The starting design was a nanobody of 114 residues, set against a RelE/ParE family toxin from a type II toxin-antitoxin system of Sphingobacteriaceae. All structures here were computed, as was every verdict on whether a change strengthened, weakened or preserved binding; nothing was measured.

Target sequence: MAQRLIISSAAFDDFDRIIAFNNNRNHSEIYSKKIIKGLFDRFKKLAQNPRLGLRTSQANIYLLIWTDFYIYYKYTDQHSDIIIINVFHQKENI

Starting nanobody: DVQLQESGGGLVQAGGSLRLSCAASGSILSLNRLGWWRQAPGKEREFVARIDSDGSTKLADSVKGRFTISIDSAENTLALQMNRLKPEDTAVYYCFAISEGAYWGQGTQVTVSS

Folding the sequences together gives this model.
């Protein structure tokens, strides 16, 4: 079965925050468009290889680091779905 | 690559209504998140409303109860119904989508006169 990529509502909220912060700071959409495109390219790689990320202390939750971004996702062998939970910039305090 | 085109902006008196539309180059139902942002002169672009593929919506606190976001799948458009408009709503309104990237329209001017 081909893997499904599912992006949670919380992850989309993270995208909105990243976009707004960078657009307002830079007075331009150019950099935030590159970030979102790069994130989606990483998500496609996760769909091809779900175990690319590091295990976290929470069961079935993994961390993929890309540039300055931390991508948290869920994966189980039973469903084979990749669920993007959150994306944070490394300087965000979560 | 998604192309977005807004329409429906214009000049309206305070208390009036406008309906904005956004046409998408592909199927609008294939987009994961759709929304509206606005930018007043000299201010940062700010969130107005969003609608997700599951039909859930969110509106900014400043427009709750006055604005409604919806998808017209038959017309392949995103809509923003704006009621009880205030001068503070004066801005360029941008259609926005997230799919495999972030996409913006070129904006439509809404001017609310007192």

Numbering runs sequentially along each chain, without an antibody scheme. The nanobody lay across a helical face of the toxin. In CDR3, Ile98 rested on target Phe12, Phe15 and Phe40, Phe96 on Ile19, and Ala102 on Ile36, while Glu100 formed a salt bridge with target Lys44. In CDR1, Asn32 and Arg33 touched target Phe12. Arg33 also paired with target Asp13 and Asp16, and Arg50 of CDR2 with Asp13. Framework residues Trp37, Glu44 and Trp104 met target Ala20, Asn24 and Glu29, respectively.

Each step mutated the baseline, meaning the best nanobody up to that point.

## Step 1: A102L

A102L enlarged a CDR3 alanine that touched target Ile36. With this mutation, the predicted association seemed to deteriorate, and the baseline stayed.

Leu102 reached target Ile19, Ser32, Lys33 and Ile36, but binder Phe96 lost Ile19 and binder Glu44 lost its hydrogen bond to Asn24. In this setting, the added bulk may have disturbed existing contacts.

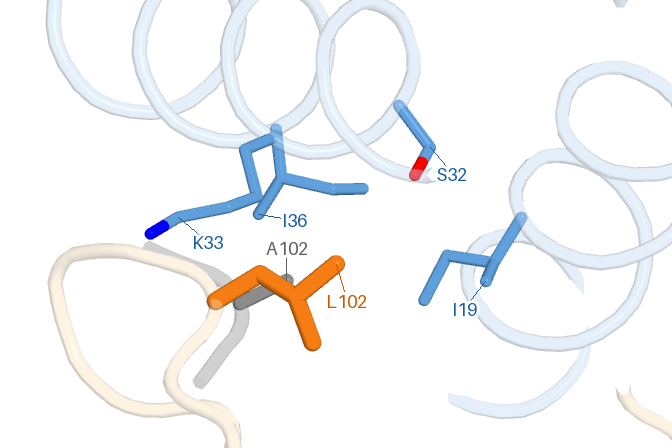
A102L beside target Ile19, Ser32, Lys33 and Ile36, with the old side chain gray, the new one orange and target residues blue. These views use one predicted model apiece and draw its polar contacts as dashes; the description keeps to bonds found in a majority of the models.

## Step 2: R33Y, E100D, G101Y

Arg33 held target Phe12, Asp13 and Asp16, Glu100 paired with Lys44, and Gly101 grazed Ile36 and Phe40. Under R33Y, E100D and G101Y, predicted affinity went down, so none was kept.

Tyr33 touched target Phe12 and hydrogen-bonded to Asp16, Asp100 kept its salt bridge, and Tyr101 met Lys37. Binder Asn32 and Ile98 both lost Phe12, which may have mattered more than the new contacts.

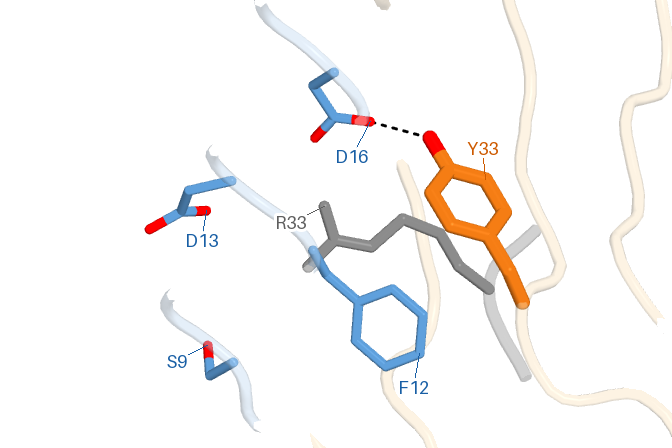
R33Y with target Ser9, Phe12, Asp13 and Asp16.

## Step 3: F96Y, I98L, G101Y

F96Y, I98L and G101Y altered the CDR3 residues lying on target Ile19, on the phenylalanine cluster, and near Ile36 and Phe40, respectively. The computed binding outlook was strongly negative, and the set was dropped.

No reliable pose emerged, so there were no contacts to explain the loss.

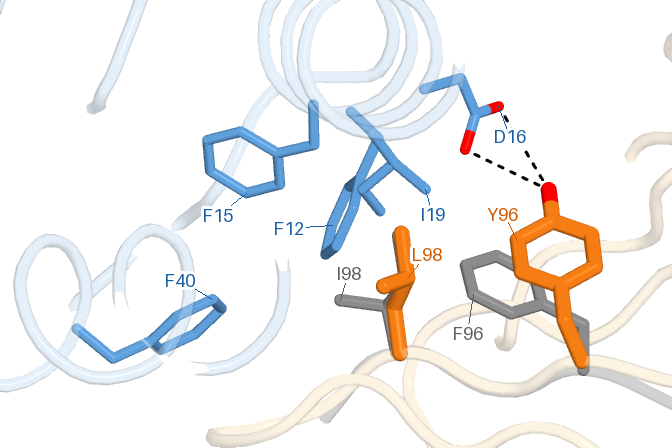
I98L and F96Y with target Phe12, Phe15, Asp16, Ile19 and Phe40.

## Step 4: I98V

I98V removed one carbon from the side chain resting on target Phe12, Phe15 and Phe40. With valine, the modelled association seemed to weaken, and Ile98 remained.

Val98 kept Phe12 and Phe40 but no longer reached Phe15. It was probably too short to fill this hydrophobic site.

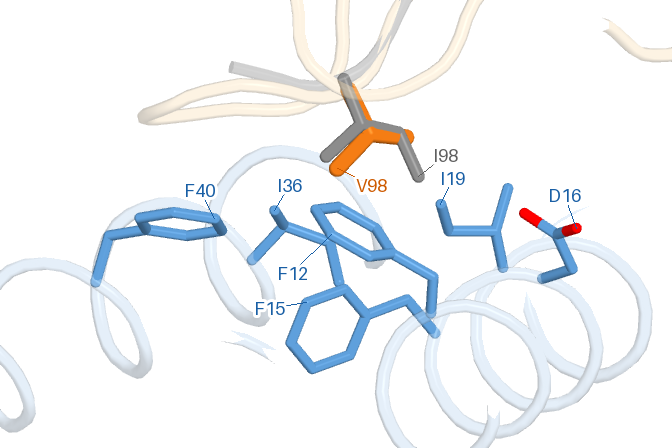
I98V with target Phe12, Phe15, Asp16, Ile19, Ile36 and Phe40.

## Step 5: I98Y

I98Y placed an aromatic ring where isoleucine met the same target phenylalanines. Under this mutation, predicted affinity went up, and the variant became the baseline.

Tyr98 lay against target Phe12, Phe15, Ile19 and Ile36 and hydrogen-bonded to both the side chain and backbone of Asp16. Tyrosine likely suited the site because its ring covered nonpolar surface while its hydroxyl found a polar partner at the edge.

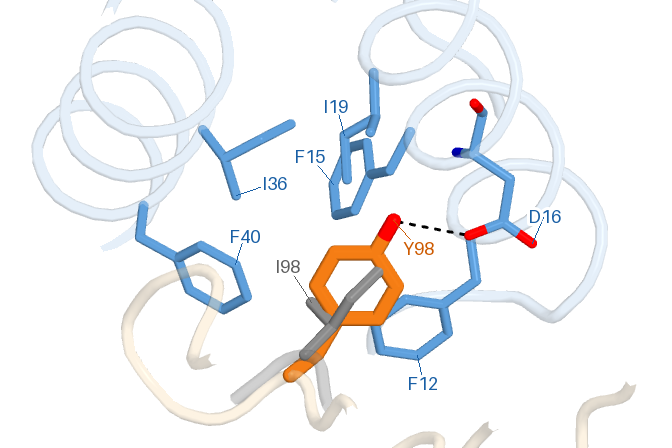
I98Y with target Phe12, Phe15, Asp16, Ile19, Ile36 and Phe40.

## Step 6: S99G, G101R, A102R

Ser99 and Gly101 only skimmed the target around Phe40 and Ile36, while Ala102 rested on Ile36. For S99G, G101R and A102R, the predicted binding outlook was sharply negative, and the baseline stood.

The complex could not be modelled with confidence. Arginines might fit poorly near target Ile36, Lys33 and Lys37, but no structure supported that guess.

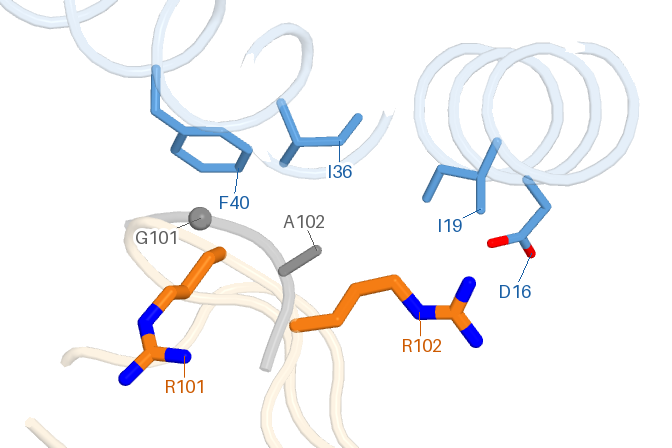
A102R and G101R with target Asp16, Ile19, Ile36 and Phe40.

## Step 7: R33A, S99Y, A102L

Arg33 engaged target Ser9, Phe12, Asp13 and Asp16, Ser99 grazed Phe40, and Ala102 touched Ile36. With R33A, S99Y and A102L, the computed association seemed to improve, and all three were carried forward.

Ala33 kept only target Phe12, Tyr99 still hardly met Phe40, and Leu102 covered Ile19, Ser32, Lys33 and Ile36. Binder Asn32 gained Phe40, and Phe47 gained Asp16. Removing the arginine may have let the surfaces settle together, although no mutation could be credited alone. A102L had fared worse by itself in step 1, so its value may have depended on its neighbors.

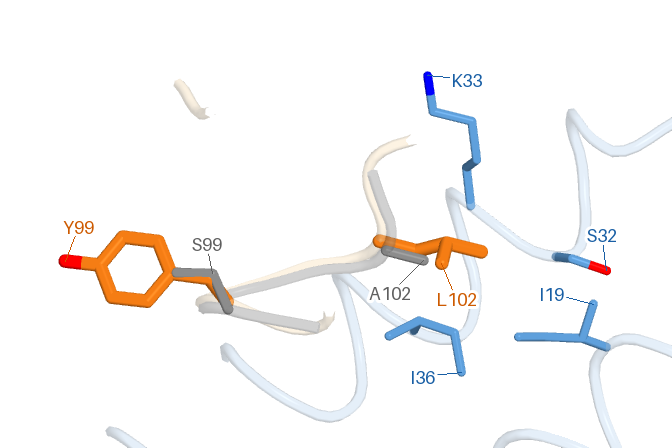
A102L and S99Y with target Ile19, Ser32, Lys33 and Ile36.

## Step 8: N32F, D52E, S56N

Asn32 touched target Phe12 and Phe40. In CDR2, Asp52 and Ser56 hydrogen-bonded to target Ser9, and Asp52 also met Phe12. Under N32F, D52E and S56N, predicted affinity held about steady, and the baseline was retained.

Phe32 extended to target Leu5 and Ile7, and Glu52 and Asn56 both kept the bond to Ser9. Binder Arg50 and Tyr98 lost hydrogen bonds to the target backbone, perhaps offsetting the extra packing.

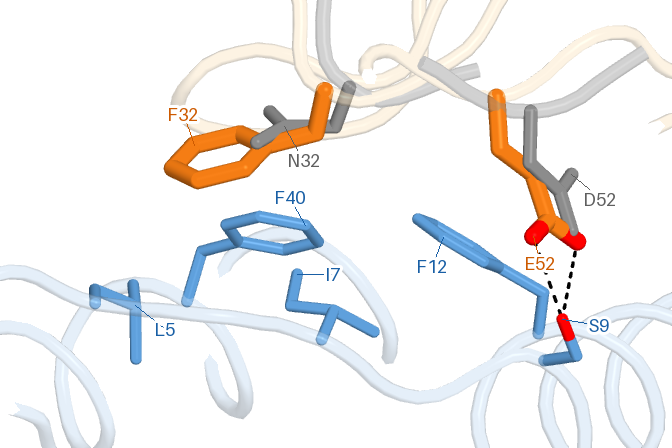
N32F and D52E with target Leu5, Ile7, Ser9, Phe12 and Phe40.

## Step 9: A33G

A33G removed the methyl group resting on target Phe12. The computed binding outlook was likely negative, so alanine stayed.

Gly33 scarcely reached Phe12, and binder Asn32 lost Phe40. The methyl probably supplied useful packing, and glycine may also have loosened CDR1.

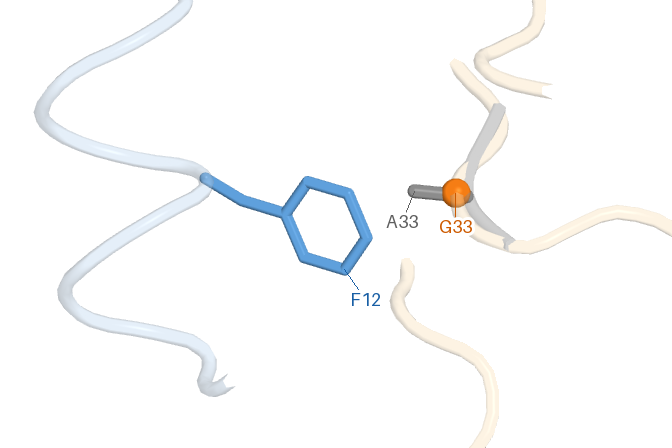
A33G beside target Phe12.

## Step 10: Y98M, E100R, G101A

Tyr98 filled the hydrophobic site, now including target Phe40, and bonded to Asp16. Glu100 paired with target Lys44, and Gly101 skimmed Ile36, Lys37 and Phe40. With Y98M, E100R and G101A, the predicted association seemed to deteriorate greatly, and the set was discarded.

Met98 kept the target phenylalanines but lost Ile19, Ile36 and Asp16. Arg100 gave up the salt bridge, as expected of a positive charge near lysine, and Ala101 added nothing. The losses at 98 and 100 could both have contributed.

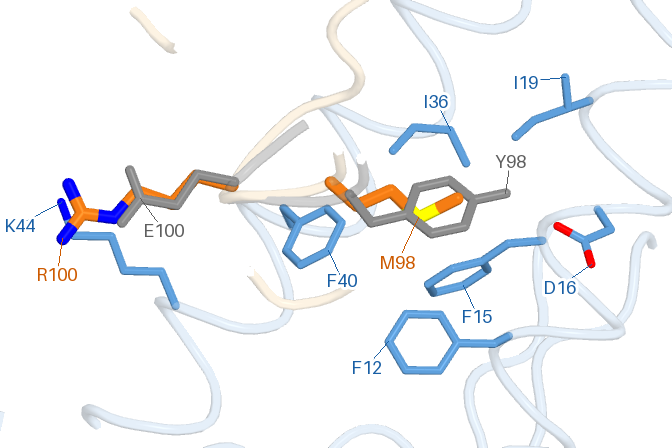
Y98M and E100R with target Phe12, Phe15, Asp16, Ile19, Ile36, Phe40 and Lys44.

## Step 11: D54N

D54N neutralized a CDR2 residue that only brushed target Ser9. Under this mutation, predicted affinity was essentially unchanged, and the baseline stayed.

Asn54 was just as peripheral, though binder Arg50 lost its bond to the Ser9 backbone. The charge at 54 apparently mattered little.

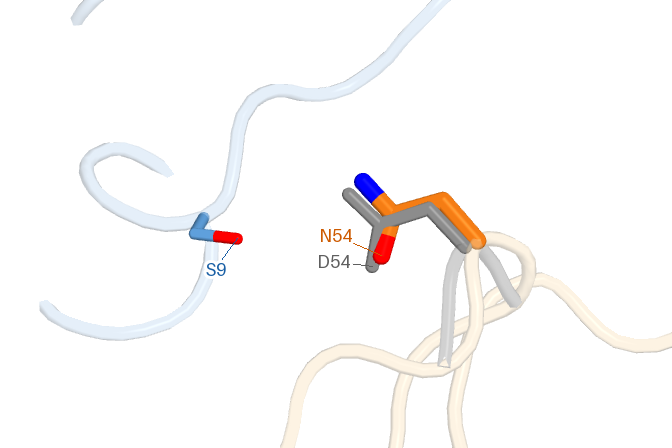
D54N beside target Ser9.

## Step 12: D52Y, D54H, G101V

Asp52 contacted target Ser9 and Phe12, while Asp54 and Gly101 lay at the margins of the interface. For D52Y, D54H and G101V, the computed binding outlook was strongly negative, and none was adopted.

No dependable pose was found, leaving the cause open. Every variant that replaced Gly101 had fared worse, hinting that the loop needed glycine's flexibility, but each also carried other mutations.

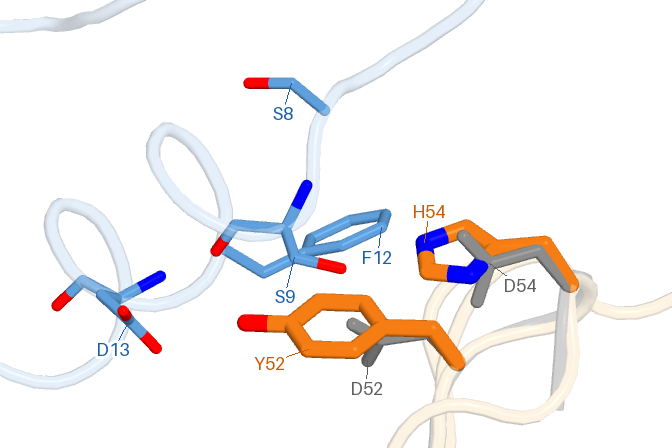
D52Y and D54H, laid onto the baseline's pose, with target Ser8, Ser9, Phe12 and Asp13.

## Step 13: N32W, S56D, L102T

Asn32 lay on target Phe12 and Phe40, Ser56 bonded to Ser9, and Leu102 spanned Ile19, Ser32, Lys33 and Ile36. With N32W, S56D and L102T, the modelled association seemed to weaken, and the baseline held.

Trp32 added target Leu5 and Ile7, but Thr102 kept only Ile36, and binder residues 50, 52 and 56 all lost their bonds to Ser9. The larger ring apparently could not make up for these losses.

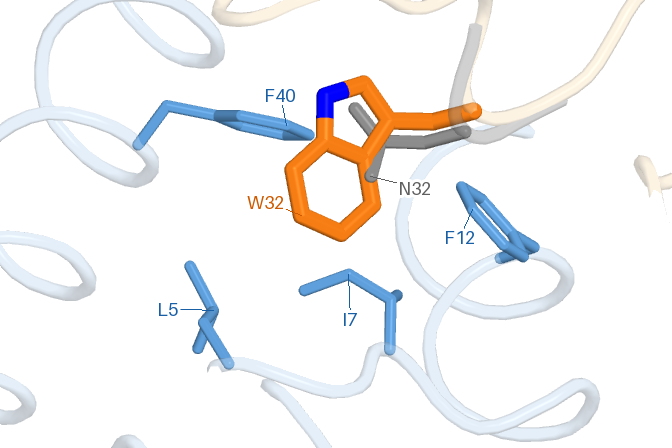
N32W with target Leu5, Ile7, Phe12 and Phe40.

## Step 14: D52E, Y98H, L102A

Asp52 met target Ser9 and Phe12, while Tyr98 and Leu102 covered the nonpolar surface from Phe12 to Ile36. Under D52E, Y98H and L102A, predicted affinity fell, so they were not kept.

Glu52 preserved the aspartate's contacts. His98 still bonded to target Asp16 but lost Ile19, Ile36 and Phe40, and Ala102 touched only Ile36. Reduced hydrophobic coverage was the likely cost.

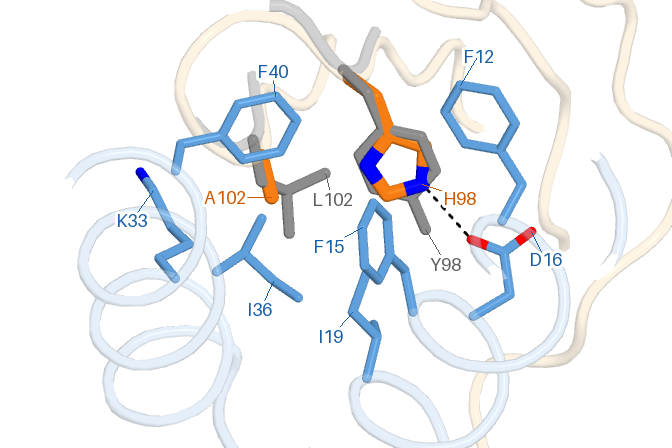
Y98H and L102A with target Phe12, Phe15, Asp16, Ile19, Lys33, Ile36 and Phe40.

## Step 15: A33R, Y98I, L102A

A33R, Y98I and L102A restored the starting residues where Ala33 touched target Phe12 and where Tyr98 and Leu102 shared Ile19 and Ile36. The predicted binding outlook was heavily negative, and the baseline remained.

Arg33 regained its salt bridges, but Ile98 lacked the bonds to target Asp16, and both CDR3 positions covered less surface. Only Tyr99 now differed from the start, so it evidently could not sustain the earlier gains alone.

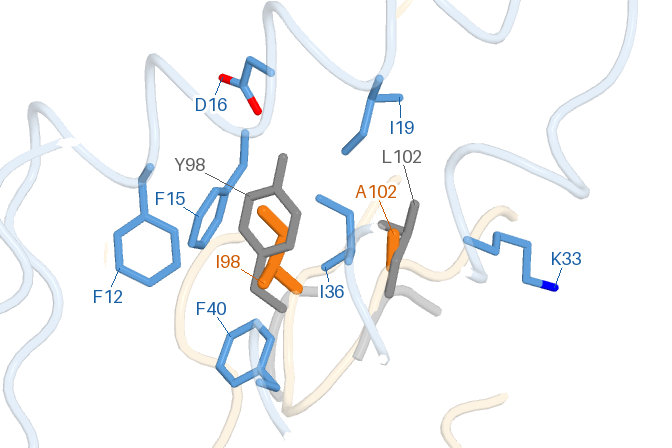
Y98I and L102A with target Phe12, Phe15, Asp16, Ile19, Lys33, Ile36 and Phe40.

## Step 16: L34I, D54N, L102Y

Leu34 of CDR1 had no stable target contact, Asp54 brushed Ser9, and Leu102 lay on Ile19, Ser32, Lys33 and Ile36. With L34I, D54N and L102Y, the predicted association seemed to improve, and this became the baseline.

Tyr102 kept the leucine's packing and added a hydrogen bond to target Glu29 and a backbone hydrogen bond with Lys33. Asn54 bonded to the backbone of target Ile7, while Ile34 stayed out of contact. Some polar contacts elsewhere were lost, including binder Arg45's salt bridge with Glu29. Because D54N alone had been neutral, Tyr102 was a plausible contributor, but it was never tested separately.

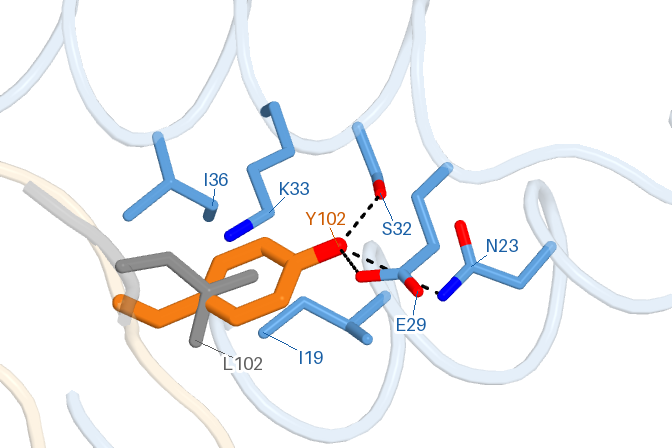
L102Y with target Ile19, Asn23, Glu29, Ser32, Lys33 and Ile36.

## What the target wanted

The best design overall came from step 16 and carried R33A, L34I, D54N, I98Y, S99Y and A102Y. Its interface was modelled confidently, and it was predicted to bind far better than the start.

Final nanobody: DVQLQESGGGLVQAGGSLRLSCAASGSILSLNAIGWWRQAPGKEREFVARIDSNGSTKLADSVKGRFTISIDSAENTLALQMNRLKPEDTAVYYCFAYYEGYYWGQGTQVTVSS

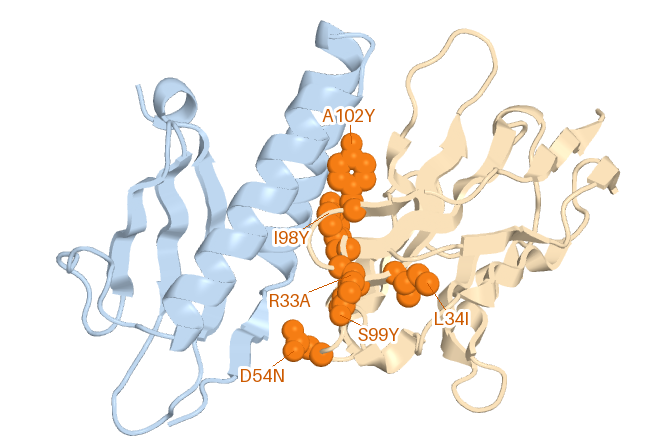
The final complex, with the target pale blue, the binder pale orange and side chains that differ from the start as orange spheres.

The predictions favored broad coverage of target Phe12, Phe15, Ile19, Ile36 and Phe40, with hydrogen bonds at the rim. Tyrosine at binder position 98 had the clearest support, combining ring packing with bonds to target Asp16. Once it was present, the better designs had a large side chain at 102, best of all a tyrosine reaching target Glu29. At 33 they had alanine against target Phe12.

Around this core, the favored design kept Phe96 on target Ile19, an acidic residue at 100 facing Lys44, and Arg50 and Lys58 facing the acidic patch at Asp13 and Asp16. Framework Trp37, Glu44 and Trp104 completed the interface.

The predictions disfavored smaller side chains at 98 and glycine at 33. With less certainty, since these mutations came in groups, they also argued against shrinking 102, placing arginines at 100 to 102, or replacing Gly101. Variants with a large aromatic at 32 touched more of the target without any predicted gain.